Client: Which surface does this minibinder cover on its target, the Streptomyces methylated-DNA--protein-cysteine methyltransferase?

Target: MPENPTARFWWTVRDAPIGPLLLAATTTGLVTVAFHAAEPTVSRTLRRLAERLRAQPVALRERPAGPGDKDCQGAAGEPGARAAGETGAGAGAVDDDGAVEVLRRTSRELDSYFAGTLREFSVPLDWSLLSDFHSRVLSTLARTVAYGRVTGYQDLARAVGEPGAARAVGVAMGANPLPVVVPCHRVVESDGGIGGFSGGLETKRSLLALEGVLPPPLFE

Starting binder: MSEEFRKMLVKEASDFRKEYEKSGGDFEKFIPDMYKDNLDGLIKHLKWILKSTENPEGYTEETKKEMKKIRKKIKEFIEFLEKRKKQ

The two are predicted to dock like this:
């Protein structure tokens, strides 16, 4: 009988104006964005992901840079032979080039998003961490609530065909494994409150302010 | 409204009071730099604070008292800004 190989997922931590973010991807797509990505949160997050995905974490390898930085390959920003962008060939140092490319593309799109020049993410998403209901709510949110717009919990419940389910929509927002990219920060309360947020309300306000929905804090 | 959001609004209102006191109570000196060429934006921001804090439910009695004072000052600042726009 053939044996199934151990599945893998790739991850990296990158800086952002809202603090460090952990990114994780499978060959299907981006599977996690996690806020406040410092220890012990990183290790805890990776352990939980490994359990839920039944997969082993593989750290995205960064080319050496720091002191003694020497560009072997020139100025194009394409590092040495360790670049993970060689899809279709199946060769190179990283076997699942699709997941590595998802991570690198996600990082580039996040840079543009926080610079205010990207309004729509295009990276493929892996919805496998979500129940059918949660994925339906979150995919509807991503499709229907554009950059700089907000919706209410009741309005989103109606949009998914469950007009009495505003509290369950709130649970789905808290369960979002892909915040920022799947824009749960755009779901707010009808009474003027901005609601809860797994990354904290300062983070939610920062995202909404970036998108022009709320003012940034009046004084720093 | 969540407890975290209440605390965020209380902090912003408290910062408003502190900066007003640092200005010596002078509304002209108090206009934040980011709004110097956008008084309509500042008025909109101040009105958002008033709307977001209009329900005292969930605040301690000490906070309700302080918020009442700060809200009154915010209303006075809005009136100042609206007159300044007409100049």
């Amino acid at each position: 009988m053939p044996e199934n190989p151990t599945a893998r997922f790739w991850w990296t931590v990158r800086d952002a104006p809202i603090g460090p973010l952990l990114l994780a991807a499978t060959t299907t797509g981006l599977v996690t964005v996690a806020f406040h990505a410092a220890e012990p949160t990183v290790s805890r997050t990776l352990r939980r992901l490994a359990e839920r995905l039944r997969a082993q974490p593989v750290a995205l390898r960064e080319r050496p840079a720091g002191p003694g930085d020497k560009d072997c390959q020139g100025a194009a920003g394409e590092p040495g032979a360790r670049a993970a962008g060689e899809t279709g060939a199946g060769a190179g140092a990283v076997d699942d080039d699709g997941a590595v490319e998802v991570l690198r593309r996600t990082s580039r799109e996040l840079d543009s998003y926080f610079a205010g020049t990207l309004r729509e993410f295009s990276v493929p998403l892996d919805w496998s961490l979500l129940s059918d209901f949660h994925s339906r709510v979150l995919s509807t949110l991503a499709r229907t609530v554009a950059y700089g717009r907000v919706t209410g919990y009741q309005d989103l419940a109606r949009a998914v065909g469950e007009p009495g389910a505003a509290r369950a929509v709130g649970v789905a927002m808290g369960a979002n494994p892909l915040p920022v990219v799947v824009p749960c920060h755009r779901v707010v309360e009808s009474d003027g409150g901005i609601g809860g947020f797994s990354g904290g309300l300062e983070t939610k306000r920062s995202l909404l302010a970036l998108e022009g929905v709320l003012p940034p804090p009046l004084f720093e | 409204m969540s407890e975290e959001f209440r605390k965020m609004l209380v902090k912003e209102a408290s910062d408003f009071r502190k900066e007003y006191e640092k200005s010596g109570g002078d509304f002209e000196k108090f206009i934040p730099d980011m709004y110097k060429d956008n008084l309509d934006g500042l008025i909109k921001h101040l009105k958002w604070i008033l709307k977001s804090t209009e329900n005292p439910e969930g605040y301690t009695e000490e906070t309700k008292k302080e918020m009442k004072k700060i809200r009154k000052k915010i209303k006075e600042f809005i009136e100042f800004l609206e007159k300044r726009k007409k100049q």

Consultant: It covers the target's loop around Gly193, a helix bearing Leu201 and Arg205, and a hydrophobic tail running from Leu214 to Phe219. All structures and binding outcomes here are computed estimates, and none is measured.

Client: Could F30L with S52M cost the binder some of its grip?

Consultant: No, the predicted grip tightens greatly, and both edits carry forward. In the binder's loop, Leu30 keeps phenylalanine's contact with target Phe219. On helix 2, Met52 just reaches target Gly192, where serine has no steady contact. The extra reach may help, but this trial cannot separate the edits.

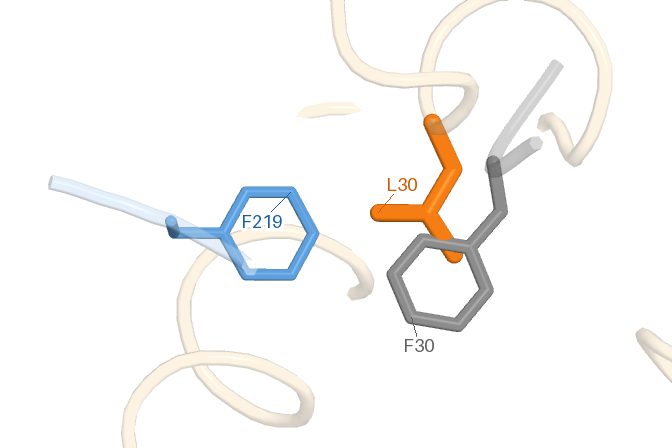
F30L beside target Phe219, with the old side chain gray, the new one orange and the target blue. Only one of the repeated predictions is pictured each time, with dashes for its possible hydrogen bonds; some don't hold up in repeat predictions, and the text doesn't count them.

Client: If I introduce E12M and S23M, does binding go down?

Consultant: Yes, predicted binding drops sharply, and the variant has no reliable placement. On binder helix 1, Glu12 forms a salt bridge with target Arg205 and a hydrogen bond to the target's Leu218 backbone. Methionine's side chain replaces neither, making it a likelier culprit than the edit at binder Ser23, which lacks steady target contact.

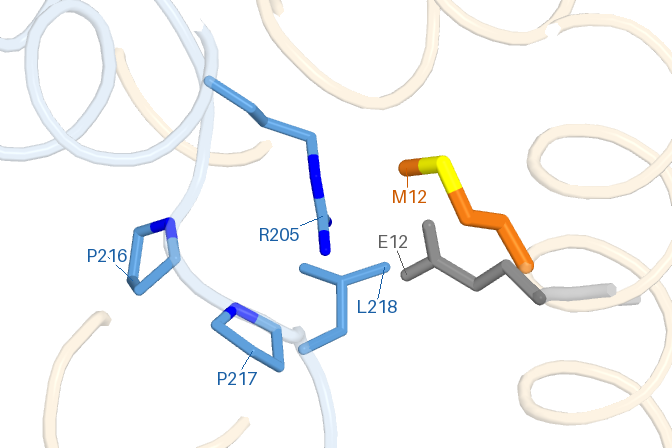
E12M with target Arg205, Pro217 and Leu218.

Client: I'm thinking about E19Q and Y35W. Worth it?

Consultant: Probably not; binding is predicted to fall steeply. Binder Glu19 rests against target Phe219, and the binder's loop residue Tyr35 against target Leu218. Removing the charge or enlarging the ring might disturb that fit, but the new contacts are uncertain.

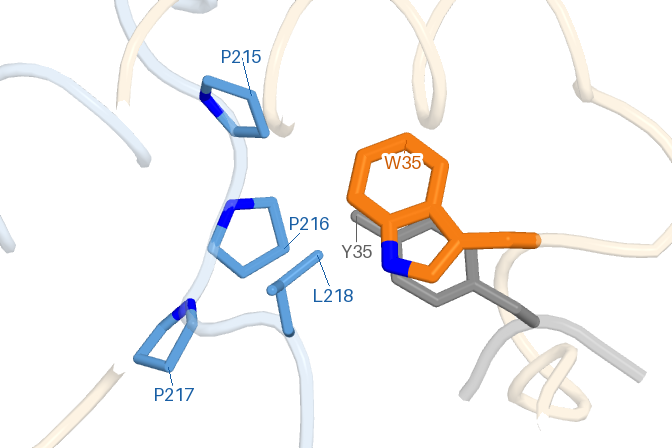
Y35W near target Pro215 through Leu218.

Client: True or false: with D15M and L30F, the variant binds about as well as the best design so far?

Consultant: False; it is predicted to bind worse. Binder Met15 lies against target Phe219, which aspartate only grazes, and binder position 30 touches that ring either way. These contacts don't explain the decline.

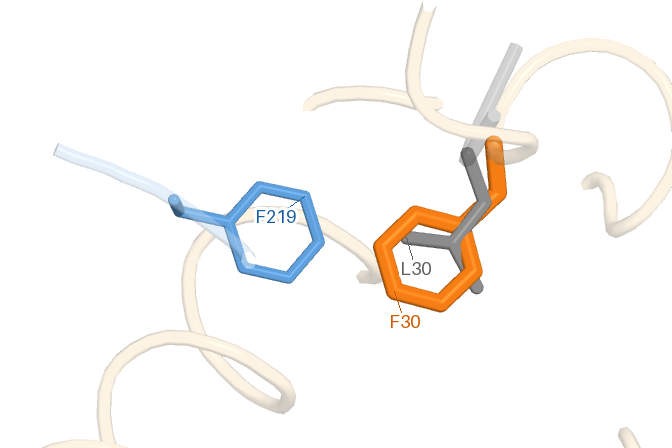
L30F beside target Phe219.

Client: Does P32F with H45S weaken or strengthen the association?

Consultant: Neither, by prediction, so neither edit is kept. Binder position 32 loses target Leu218 and Phe219, while Ser45 on helix 2 preserves histidine's hydrogen bond to the target's Pro216 backbone. Other contacts shift, and gains such as binder Met34 meeting target Phe219 may offset the losses.

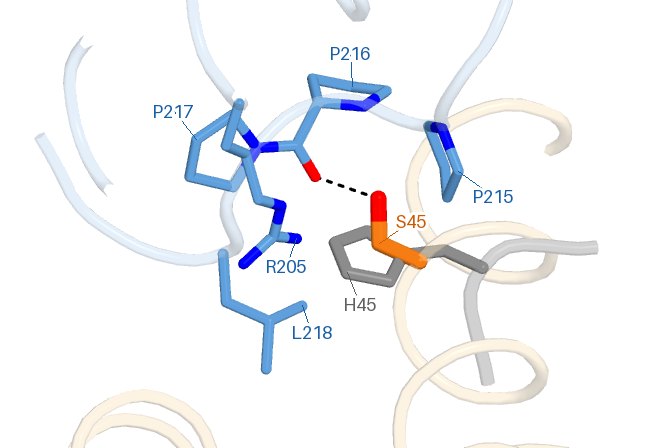
H45S with target Arg205 and Pro215 through Leu218.

Client: Could M1K and E19N loosen the grip?

Consultant: Yes, the modelled grip loosens considerably. Binder Lys1 gains a salt bridge with target Asp191, which methionine only brushes, and binder Asn19 still meets target Phe219. The contacts leave the loss unexplained; a new salt bridge guarantees nothing.

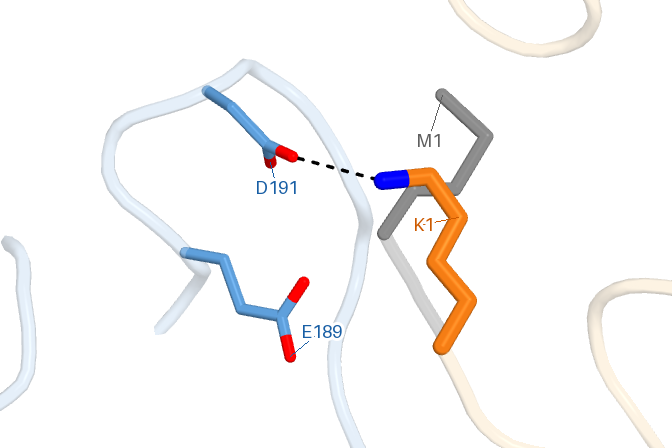
M1K near target Glu189 and Asp191.

Client: If I make S2H and L30M, does binding fall?

Consultant: Yes, a large drop is predicted. Binder position 2 trades a light touch on target Leu201 for contact with target Gly195 and Gly196. However, binder Met30 only skims target Phe219, and binder Glu12 and Met34 lose their packing against target Leu218. A looser hold on the tail may be responsible.

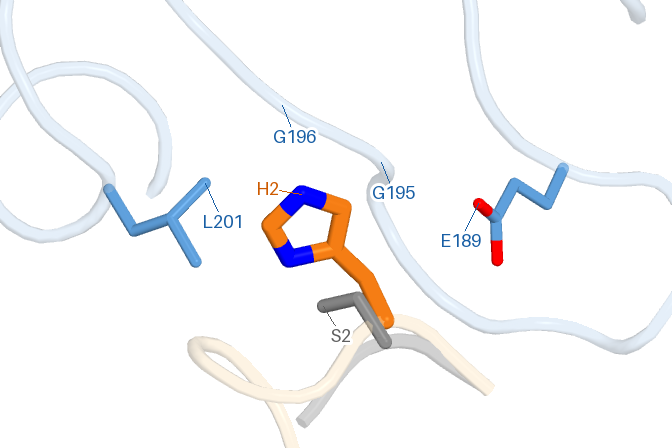
S2H with target Gly195, Gly196 and Leu201.

Client: Is F16I worth trying?

Consultant: Probably, yes. A gain in binding is predicted, and the edit is kept. On binder helix 1, phenylalanine contacts target Phe219, whereas isoleucine also engages target Leu218. The smaller, branched side chain may fit the tail better, even though binder Leu30 and Pro32 ease away from that ring. Binder Met1 also picks up target Gly193.

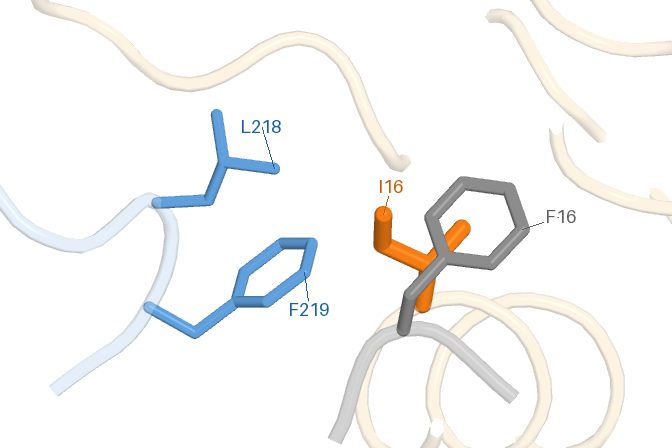
F16I beside target Leu218 and Phe219.

Client: My claim is that the L30I variant and the best design so far bind about equally. True or false?

Consultant: True, as modelled, so binder Leu30 stays. Both of these similarly sized hydrophobic side chains only graze target Phe219.

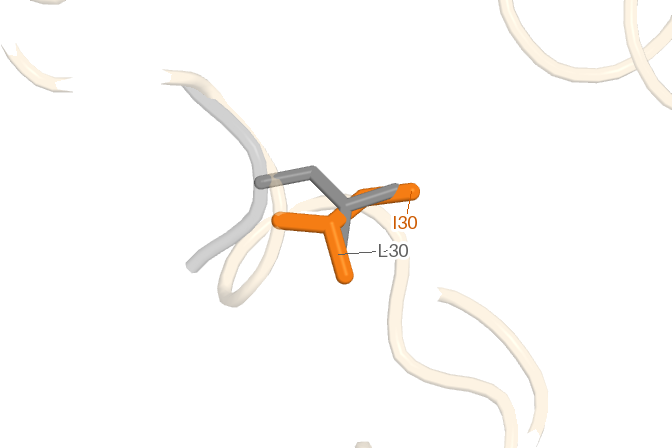
L30I, with no target residue close enough to be drawn.

Client: Do M8V and M52S strengthen the association or weaken it?

Consultant: They are predicted to weaken it greatly, leaving no dependable bound arrangement. Binder Met8 lies along target Leu201 and Glu202, and binder Met52 now sits against target Gly192. Both replacements are shorter and may fail to reach.

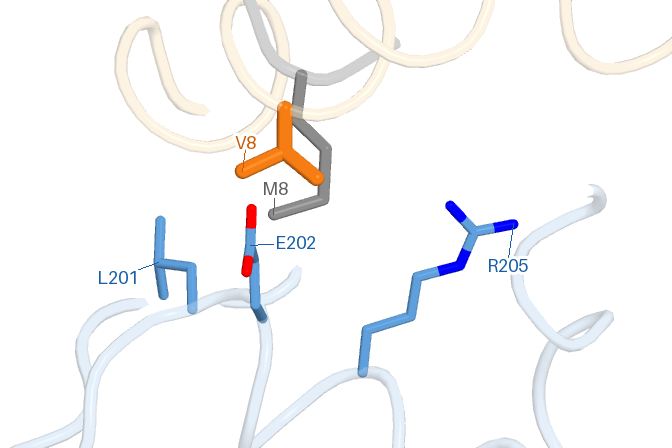
M8V with target Leu201, Glu202 and Arg205.

Client: Could G25Y with M52L cost some grip?

Consultant: Yes, a great deal, by prediction. Binder loop position 25 has no steady target contact either way, while binder Leu52 merely brushes target Gly192. Branched leucine may fit against glycine's exposed backbone less well than flexible methionine, though tyrosine could also strain the binder's loop.

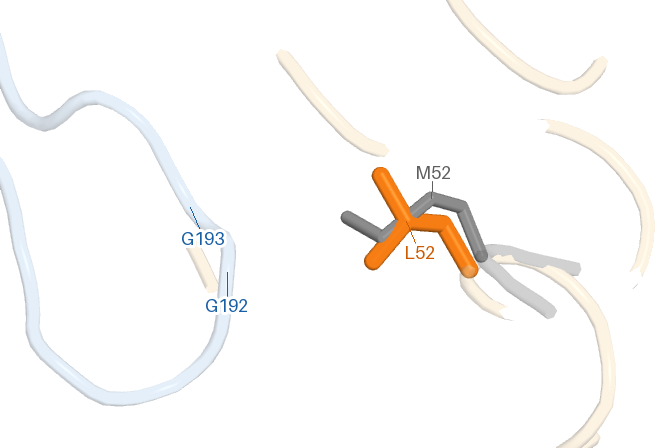
M52L near target Gly192 and Gly193.

Client: With E4W and M52N, does binding go down?

Consultant: Yes, computed binding falls heavily, and the variant cannot be placed with confidence. Bulky tryptophan might crowd target Leu201, where binder Glu4 rests, and short, polar asparagine might lose target Gly192. Either could contribute.

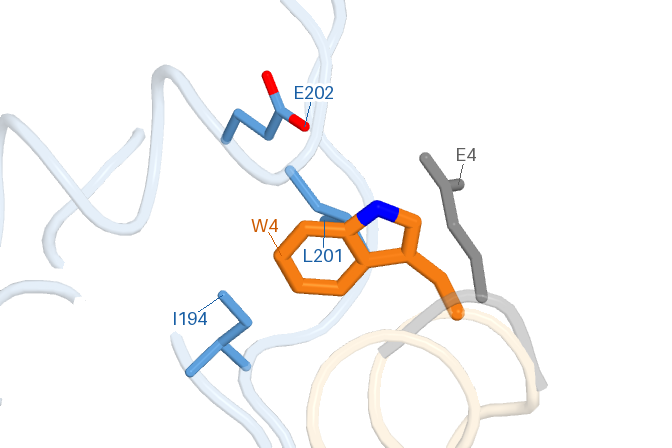
E4W laid onto the earlier design's pose, with target Ile194, Leu201 and Glu202.

Client: What about H45F with M52F? Worth it?

Consultant: Probably not; far weaker binding is expected, with no trustworthy pose. Binder His45 nestles against target Pro215 and Leu218, and binder Met52 against target Gly192. Phenylalanine removes polar atoms at the first site and adds rigid bulk at the second, and either may be unwelcome.

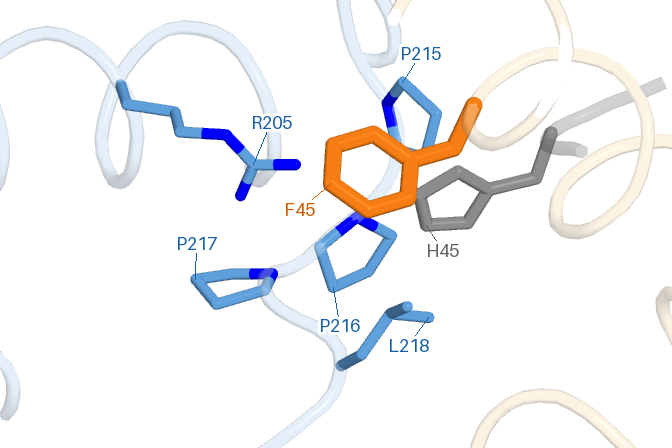
H45F with target Arg205 and Pro215 through Leu218.

Client: True or false: E12R binds about as well as the best design so far?

Consultant: False; it is predicted to bind far worse, with no clear docking position. This single edit puts a positive charge where binder Glu12 pairs with target Arg205. Repulsion probably replaces the salt bridge, and the hydrogen bond to target Leu218 may go too.

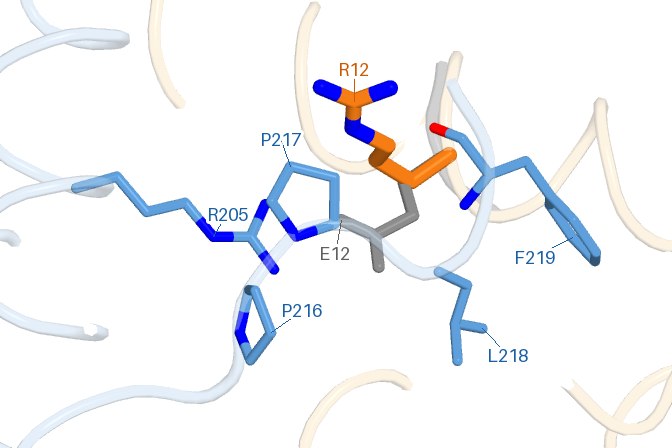
E12R laid onto the earlier design's pose, with target Arg205 and Pro216 through Phe219.

Client: Does L30I with I49L weaken or strengthen the association?

Consultant: It strengthens the predicted association, and both edits stay. Before and after, binder position 30 grazes target Phe219, and position 49 on helix 2 grazes target Leu218, so the contacts offer no explanation. Since L30I alone changes little, I49L seems to matter, alone or in combination.

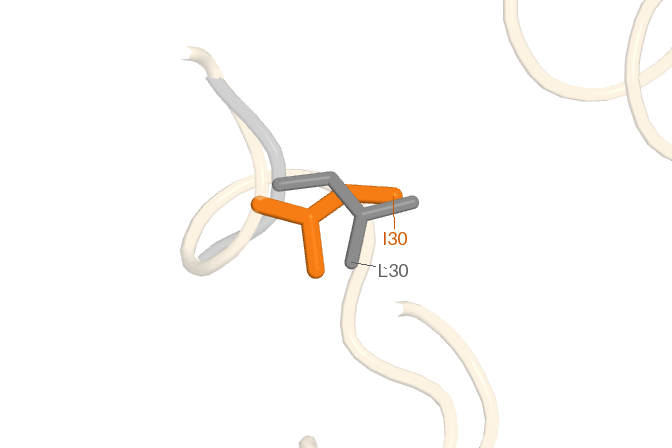
L30I, with no target residue near enough to show.

Client: Which design comes out best overall?

Consultant: The one carrying F16I, F30I, I49L and S52M. It is predicted to bind far better than the start, with a confidently modelled interface.

Its sequence: MSEEFRKMLVKEASDIRKEYEKSGGDFEKIIPDMYKDNLDGLIKHLKWLLKMTENPEGYTEETKKEMKKIRKKIKEFIEFLEKRKKQ

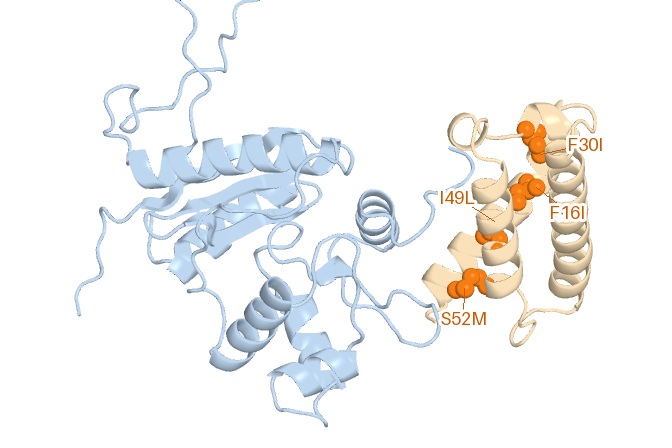
The whole final complex, with the target pale blue, the binder pale orange and side chains that differ from the start as orange spheres.

Client: So what does this target want from a binder?

Consultant: The predictions favor glutamate at binder position 12, linking target Arg205 with the target's Leu218 backbone. Around the target's tail they favor hydrophobic contact: branched Ile16 from the binder, alongside its Met34, Tyr35 and Trp48, with Leu49 at the edge. Binder position 30 accepts leucine or isoleucine, and position 45 appears to suit a polar side chain.

Binder Phe5 and Met8 cover the target's loop and helix, and methionine seems preferred at binder position 52, against target Gly192, although that evidence comes from paired edits. The same caveat applies to keeping binder Glu19. Avoid reversing the charge at binder position 12, and be wary of replacing Met52 or of gaining outlying contacts at the expense of the target's tail.